A binder for this NTF2 domain-containing protein has to cover a sheet of mixed chemistry. Greasy leucines and valines lie beside serines, threonines and asparagines, with an arginine toward one side. The problem is to bury the nonpolar surface without stranding the polar groups.

The target sequence: MTAAIQEDILTKVSTDATTNFVQSYYSALDNARSTLSTFYAPTVTNLLFNGNIVADGASVQDIFVNQLPPTHYEVQSYDCQVLNPNYPMIPPATADNVASPFGANANRNTSDPVKNMSILVIVSGYVKFGEGKETWDSPNRGFSETFVLVPNPQASSGPKARGKQWLIQSQNFRIVV

The starting design, a 63-residue minibinder: MKYNVVIIDENGRVLAEFKNIFEEALRAFLENLPDIIRHKGYDPSTFEVERDGDRVVIRERRQ

Every structure and binding effect here is computed, and none is measured.

The binder lays its first helix across the sheet, from E24 near target V176 to H39 and K40 near target L83. Its second strand adds E17 and F18 beside target Q81. Each variant is made from the working design, the best so far, and compared with it.

## Variant 1: I36Y and H39V

With I36Y and H39V, the design is predicted to bind worse. Helix residue I36 rests on target L83 and L120, while H39 nestles against Y87 and V148 and hydrogen-bonds to S118 and Q169. Valine's side chain cannot make those bonds, a plausible cost, but the variant has no reliable pose to inspect.

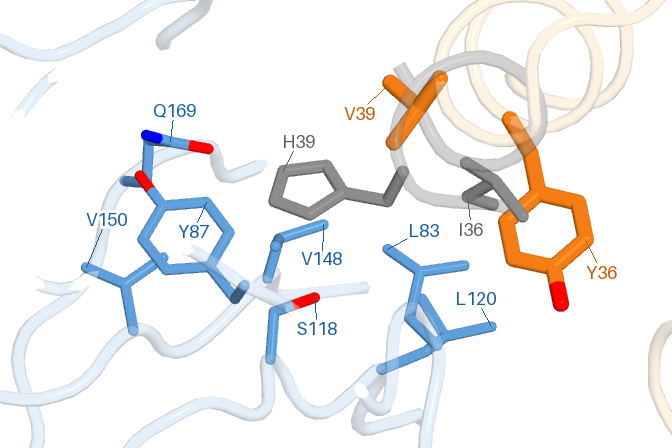
H39V and I36Y near target L83, S118, L120 and Q169, with old side chains gray, new ones orange and target residues blue. Only one of the repeated predictions is pictured each time, with dashes for its possible hydrogen bonds; some don't hold up in repeat predictions, and the text doesn't count them.

## Variant 2: E17K and E31Q

E17K and E31Q leave predicted binding essentially unchanged, and neither is kept. Strand position 17 loses its backbone hydrogen bond to target Q81. On the helix, Q31 still bonds to target N172 and replaces the salt bridge to R174 with a hydrogen bond, suggesting that a neutral polar partner can serve here.

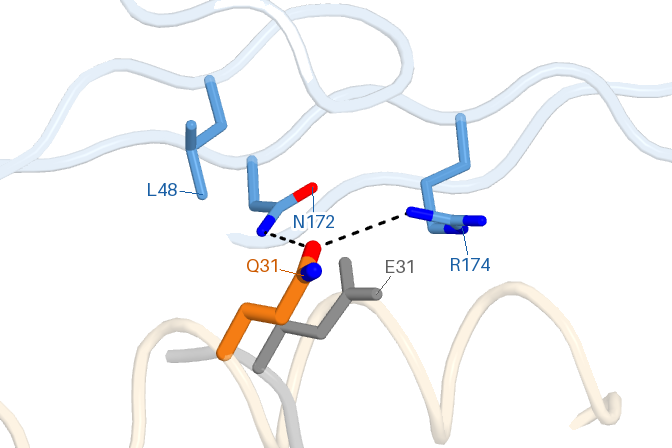
E31Q beside target L48, N172 and R174.

## Variant 3: R27E and N32P

The helix changes R27E and N32P rank worse. Removing binder R27's positive charge from beside target R174 looks attractive, but proline gives up N32's hydrogen bonds to target T146 and S170 and tends to disrupt helices. The modelled complex is too uncertain to confirm that explanation.

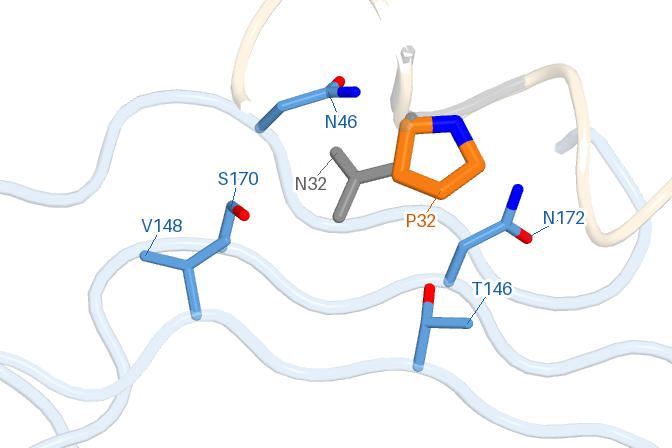
N32P with target T146, S170 and N172.

## Variant 4: F22N and A28I

Predicted binding is reduced by F22N and A28I. Strand residue F22 only grazes target S124, whereas helix residue A28 sits against target E145 and N172. Isoleucine may be too bulky or greasy for that polar spot, though no dependable pose emerges.

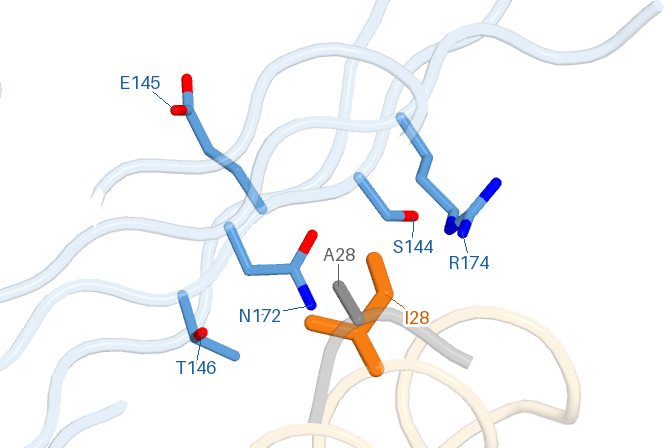
A28I among target S144, E145, T146 and N172.

## Variant 5: E17N and E31H

Together, E17N and E31H are expected to hurt. Binder E17 bonds to target Q81 through backbone, and E31 engages target N172 and R174. A rigid histidine ring may reach that pair less easily than glutamate or glutamine, but the new contacts cannot be placed with confidence.

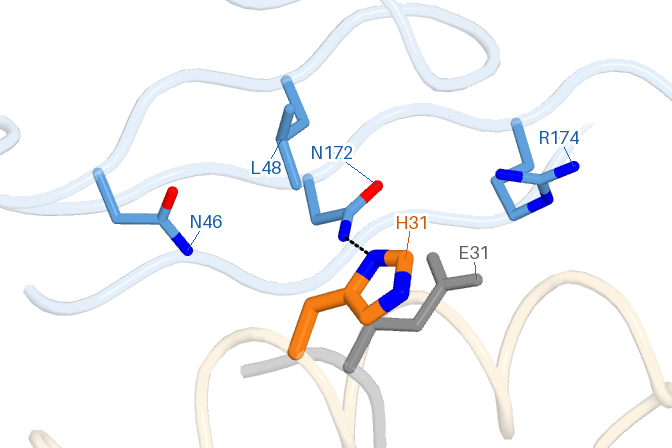
E31H near target L48, N172 and R174.

## Variant 6: F22Y and N32A

The variant with F22Y and N32A is predicted to bind far better and becomes the working design. Y22 has no lasting target contact. A32 trades asparagine's hydrogen bonds for packing against target T146, and binder D35 picks up the bond to target S170, although E31 loses its bond to N172. Position 32 may prefer a nonpolar side chain, which is cheaper to strip of water, but neither change is tested alone.

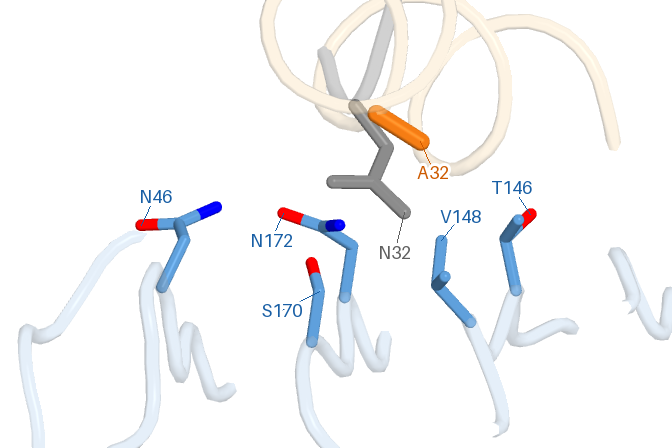
N32A facing target T146, V148 and S170.

## Variant 7: E17R, E24L and A32L

Predicted binding is improved by E17R, E24L and A32L, and all three are carried forward. R17 keeps the backbone bond to target Q81. Where E24 leans on target V176, L24 covers F143, S144, R174 and I175. Binder L32 reaches beyond target T146 to N46, S170, Q171 and N172. The leucines seem to fill available space, a reminder that even polar residues offer carbon surface to pack against.

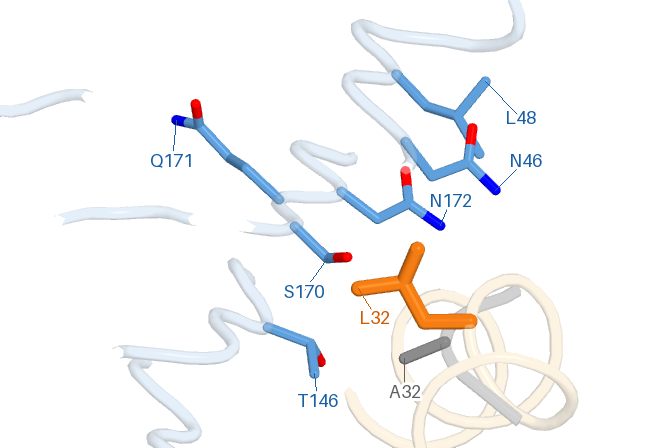
A32L amid target N46, T146, S170, Q171 and N172.

## Variant 8: L24F and H39R

Combining L24F with H39R ranks far worse. Both replace well-seated helix residues, L24 against target F143 and H39 among target L83, S118 and V148. Arginine is longer than histidine and carries a charge that is costly to bury. Without a trustworthy pose, however, the cause stays open.

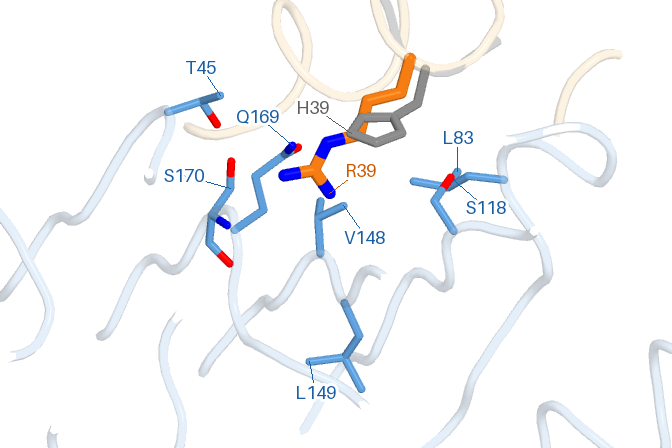
H39R laid onto the earlier design's pose, near target L83, S118, V148 and Q169.

## Variant 9: L24V and L32W

L24V and L32W are expected to hurt badly. Valine has less reach than binder L24 toward target F143 and I175, and tryptophan may overfill the space L32 occupies by target T146 and N172. These are inferences from size, since the variant's placement is unresolved.

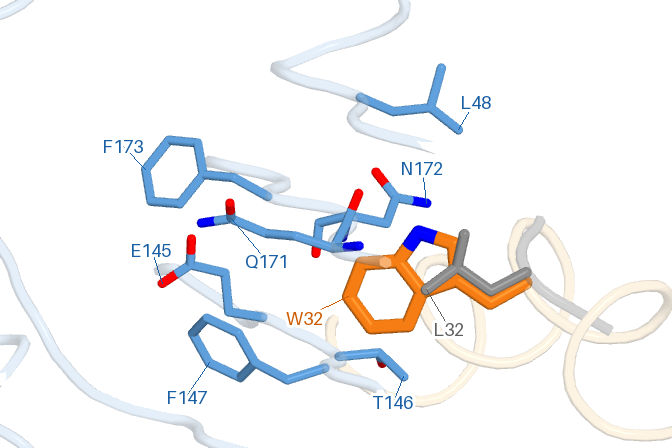
L32W superimposed on the earlier design's pose, with target L48, T146, Q171 and N172.

## Variant 10: L15F, L24F and A25E

With L15F, L24F and A25E, predicted binding is sharply reduced. Strand position 15 goes from no stable contact to brushing target V82 and L83. F24 exchanges target R174 and I175 for S124 and V176, and E25 hydrogen-bonds to S124, which alanine only skims. Bulk at this end may unsettle the helix, as binder D35 also loses its bond to target T45.

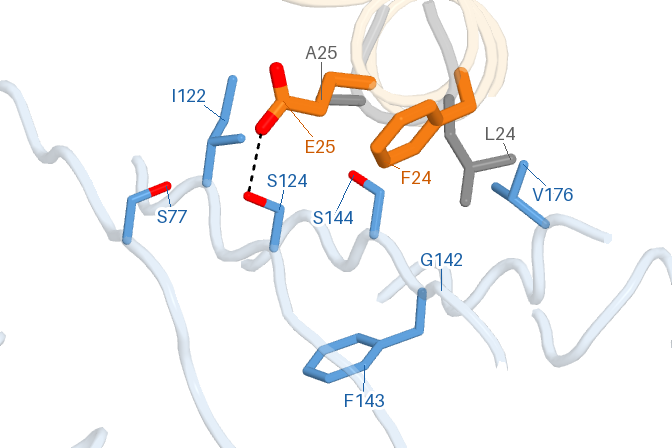
L24F and A25E by target S124, F143, S144 and V176.

## Variant 11: E10A and A28T

The pair E10A and A28T ranks better and joins the working design. Loop position 10 makes no consistent target contact either way. T28 keeps alanine's contacts with target N172 and R174, adds packing against S144 and E145, and hydrogen-bonds to T146. Its small size and hydroxyl appear to suit this polar patch in a way isoleucine does not. Binder K40 also gains a bond to the backbone of target V82.

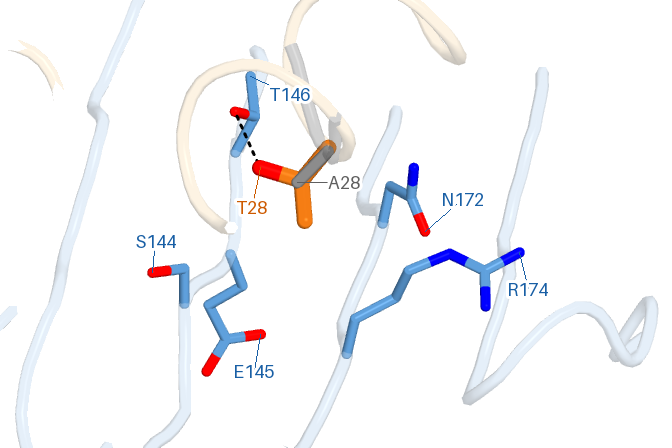
A28T with target S144, E145, T146, N172 and R174.

## Variant 12: R27I, F29W and E31P

A helix carrying R27I, F29W and E31P is predicted to bind far worse. I27 still touches target R174, but W29 rests on target T146 without phenylalanine's contact to L120. P31 forfeits the bond to target N172 and the salt bridge to R174, and may distort the helix too.

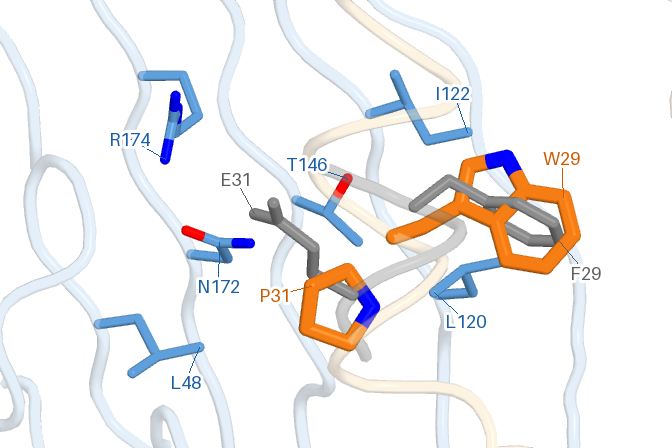
E31P and F29W near target L120, T146, N172 and R174.

## Variant 13: R27L, E31D and L32V

R27L, E31D and L32V reduce predicted binding. L27 stays against target R174, and D31 preserves both the salt bridge and the bond to target N172. The clearest loss is at V32, which no longer reaches target N46, S170 or Q171, so leucine's extra length probably matters.

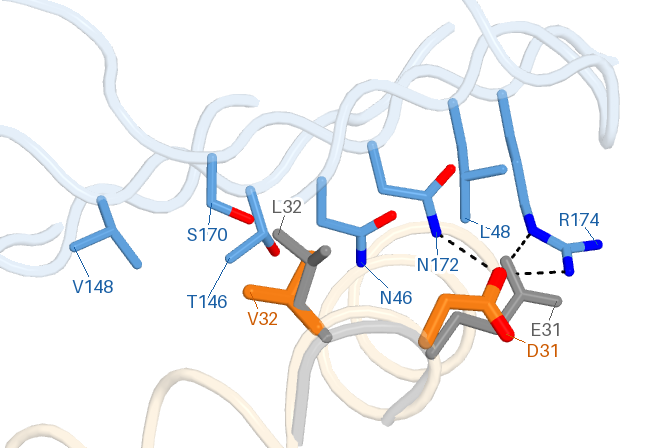
L32V and E31D beside target N46, T146, S170, N172 and R174.

## Variant 14: R17E and T28A

Restoring two starting residues with R17E and T28A ranks worse. E17 loses the backbone bond to target Q81, while A28 gives up the bond to target T146 and packing against S144, E145 and R174. This fits a useful role for threonine, although the charge reversal could contribute.

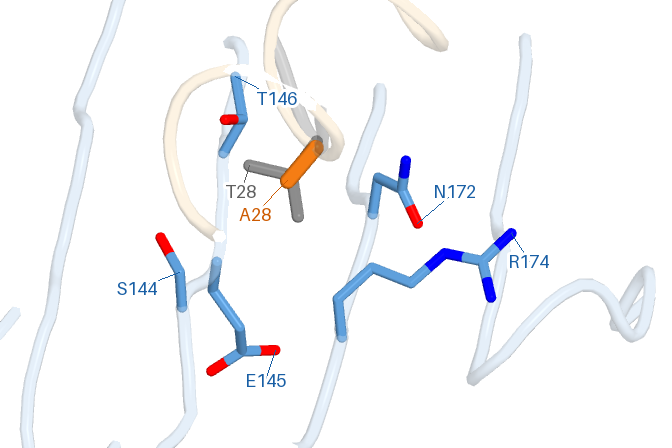
T28A against target S144, E145 and T146.

## Variant 15: F18Y, L24F and I36M

Predicted binding is greatly reduced with F18Y, L24F and I36M. Binder F18 and I36 both cover target L120, where an added hydroxyl or a more flexible chain may fit poorly, and F24 brings more bulk to leucine's site by target F143. No credible pose is available to separate these effects.

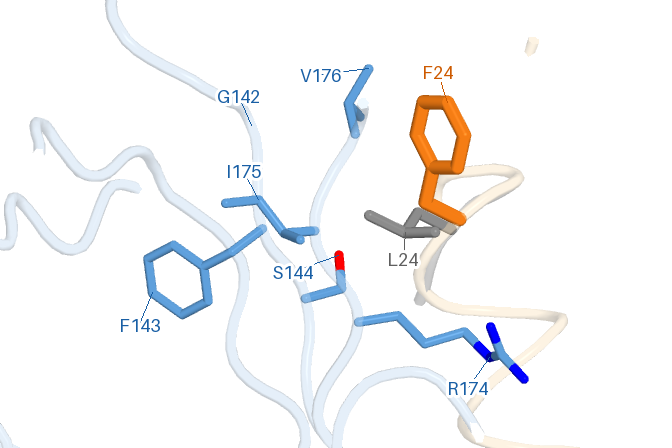
L24F placed on the earlier design's pose, near target F143, S144, R174 and I175.

## Variant 16: R27Y and H39A

R27Y and H39A are expected to hurt. Y27 leaves target R174 and hardly reaches N172. A39 manages a backbone bond to target S118 but loses histidine's bond to Q169 and its packing against L83, Y87 and V148. Emptying that niche is a likely cost.

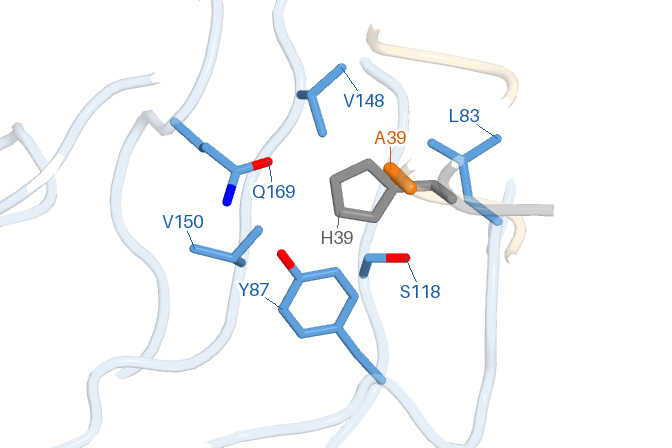
H39A among target L83, Y87, S118, V148 and Q169.

## Variant 17: R27E and T28A

The design with R27E and T28A is predicted to bind worse. Glutamate removes the like-charge pairing with target R174, yet forms no salt bridge and loses arginine's packing there. A28 again lacks the bond to target T146. Any electrostatic relief is apparently too small to cover these losses.

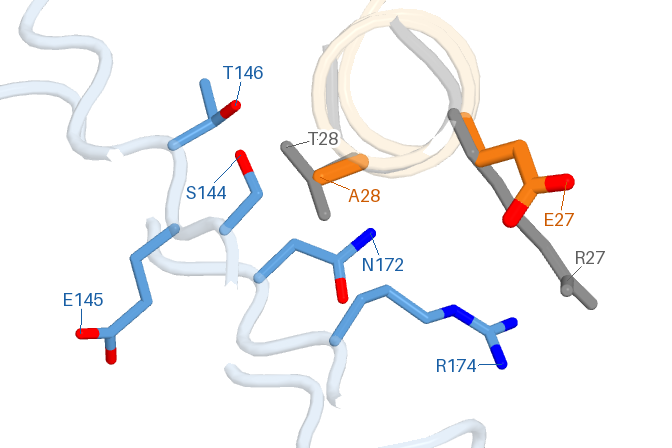
T28A and R27E near target T146, N172 and R174.

## Variant 18: L15F and E31L

L15F with E31L ranks far worse. F15 adds only a glancing contact with target Q81. L31 settles against target L48 and N172 but cannot reproduce glutamate's hydrogen bond or salt bridge, and binder R27 slips off target R174. Set beside the tolerated glutamine, this suggests that position 31 needs a polar tip.

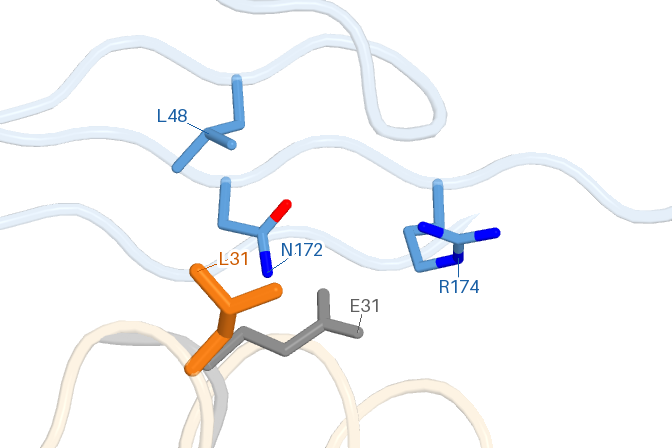
E31L alongside target L48, N172 and R174.

## Variant 19: L24F and I36F

With L24F and I36F, the design is predicted to bind much worse. F24 keeps leucine's partners and adds target V176, while position 36 spreads from target L120 to L83, T146 and V148. Binder D35 loses its bond to target T45, but the contacts do not readily explain so large a drop.

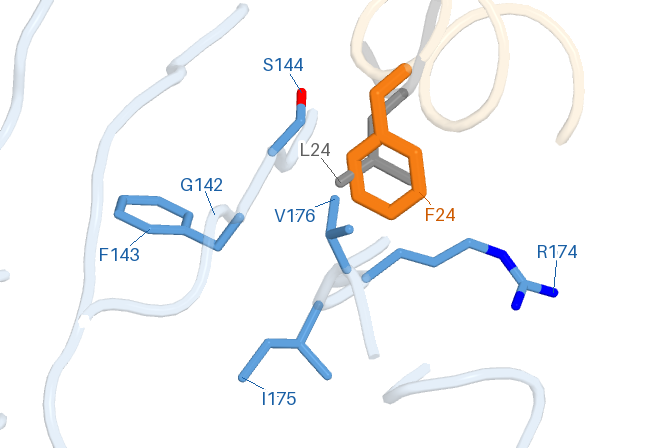
L24F with target F143, R174, I175 and V176.

## What this target wants

The best design overall is variant 11, which ranks far better than the start and carries E10A, E17R, F22Y, E24L, A28T and N32L.

Its sequence: MKYNVVIIDANGRVLARFKNIYELALRTFLELLPDIIRHKGYDPSTFEVERDGDRVVIRERRQ

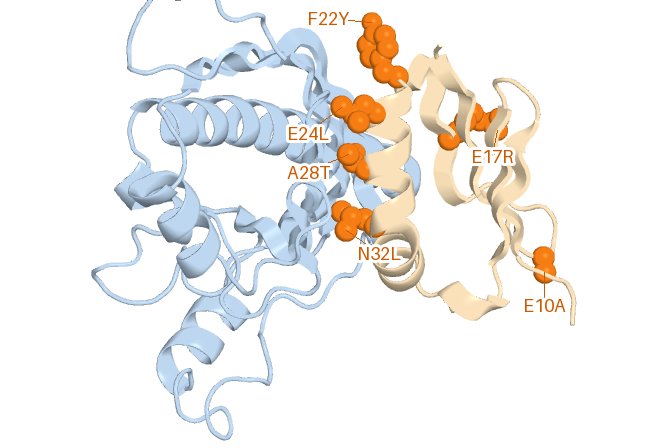
The whole final complex, with the target pale blue, the binder pale orange and side chains that differ from the start as orange spheres.

The predictions favor a helix with medium-sized nonpolar side chains: L24 against target F143 and I175, L32 over target T146 and N172, and I36 joining F18 and F29 around target L120.

Between them, the favored residues are polar. Binder T28 offers a hydroxyl to target T146, E31 pairs with target N172 and R174, and D35 bonds to target T45 and S170. H39 combines packing with bonds to target S118 and Q169, while K40 reaches the target backbone at V82 and L83.

The predictions argue against proline in the helix, a nonpolar residue at 31, replacing H39, and aromatic rings at 24, 32 or 36. No variant that replaces R27 improves, despite its closeness to target R174. Because the changes always come in groups, each preference is an inference, but together they favor a snug fit with polar partners preserved over simply adding bulk.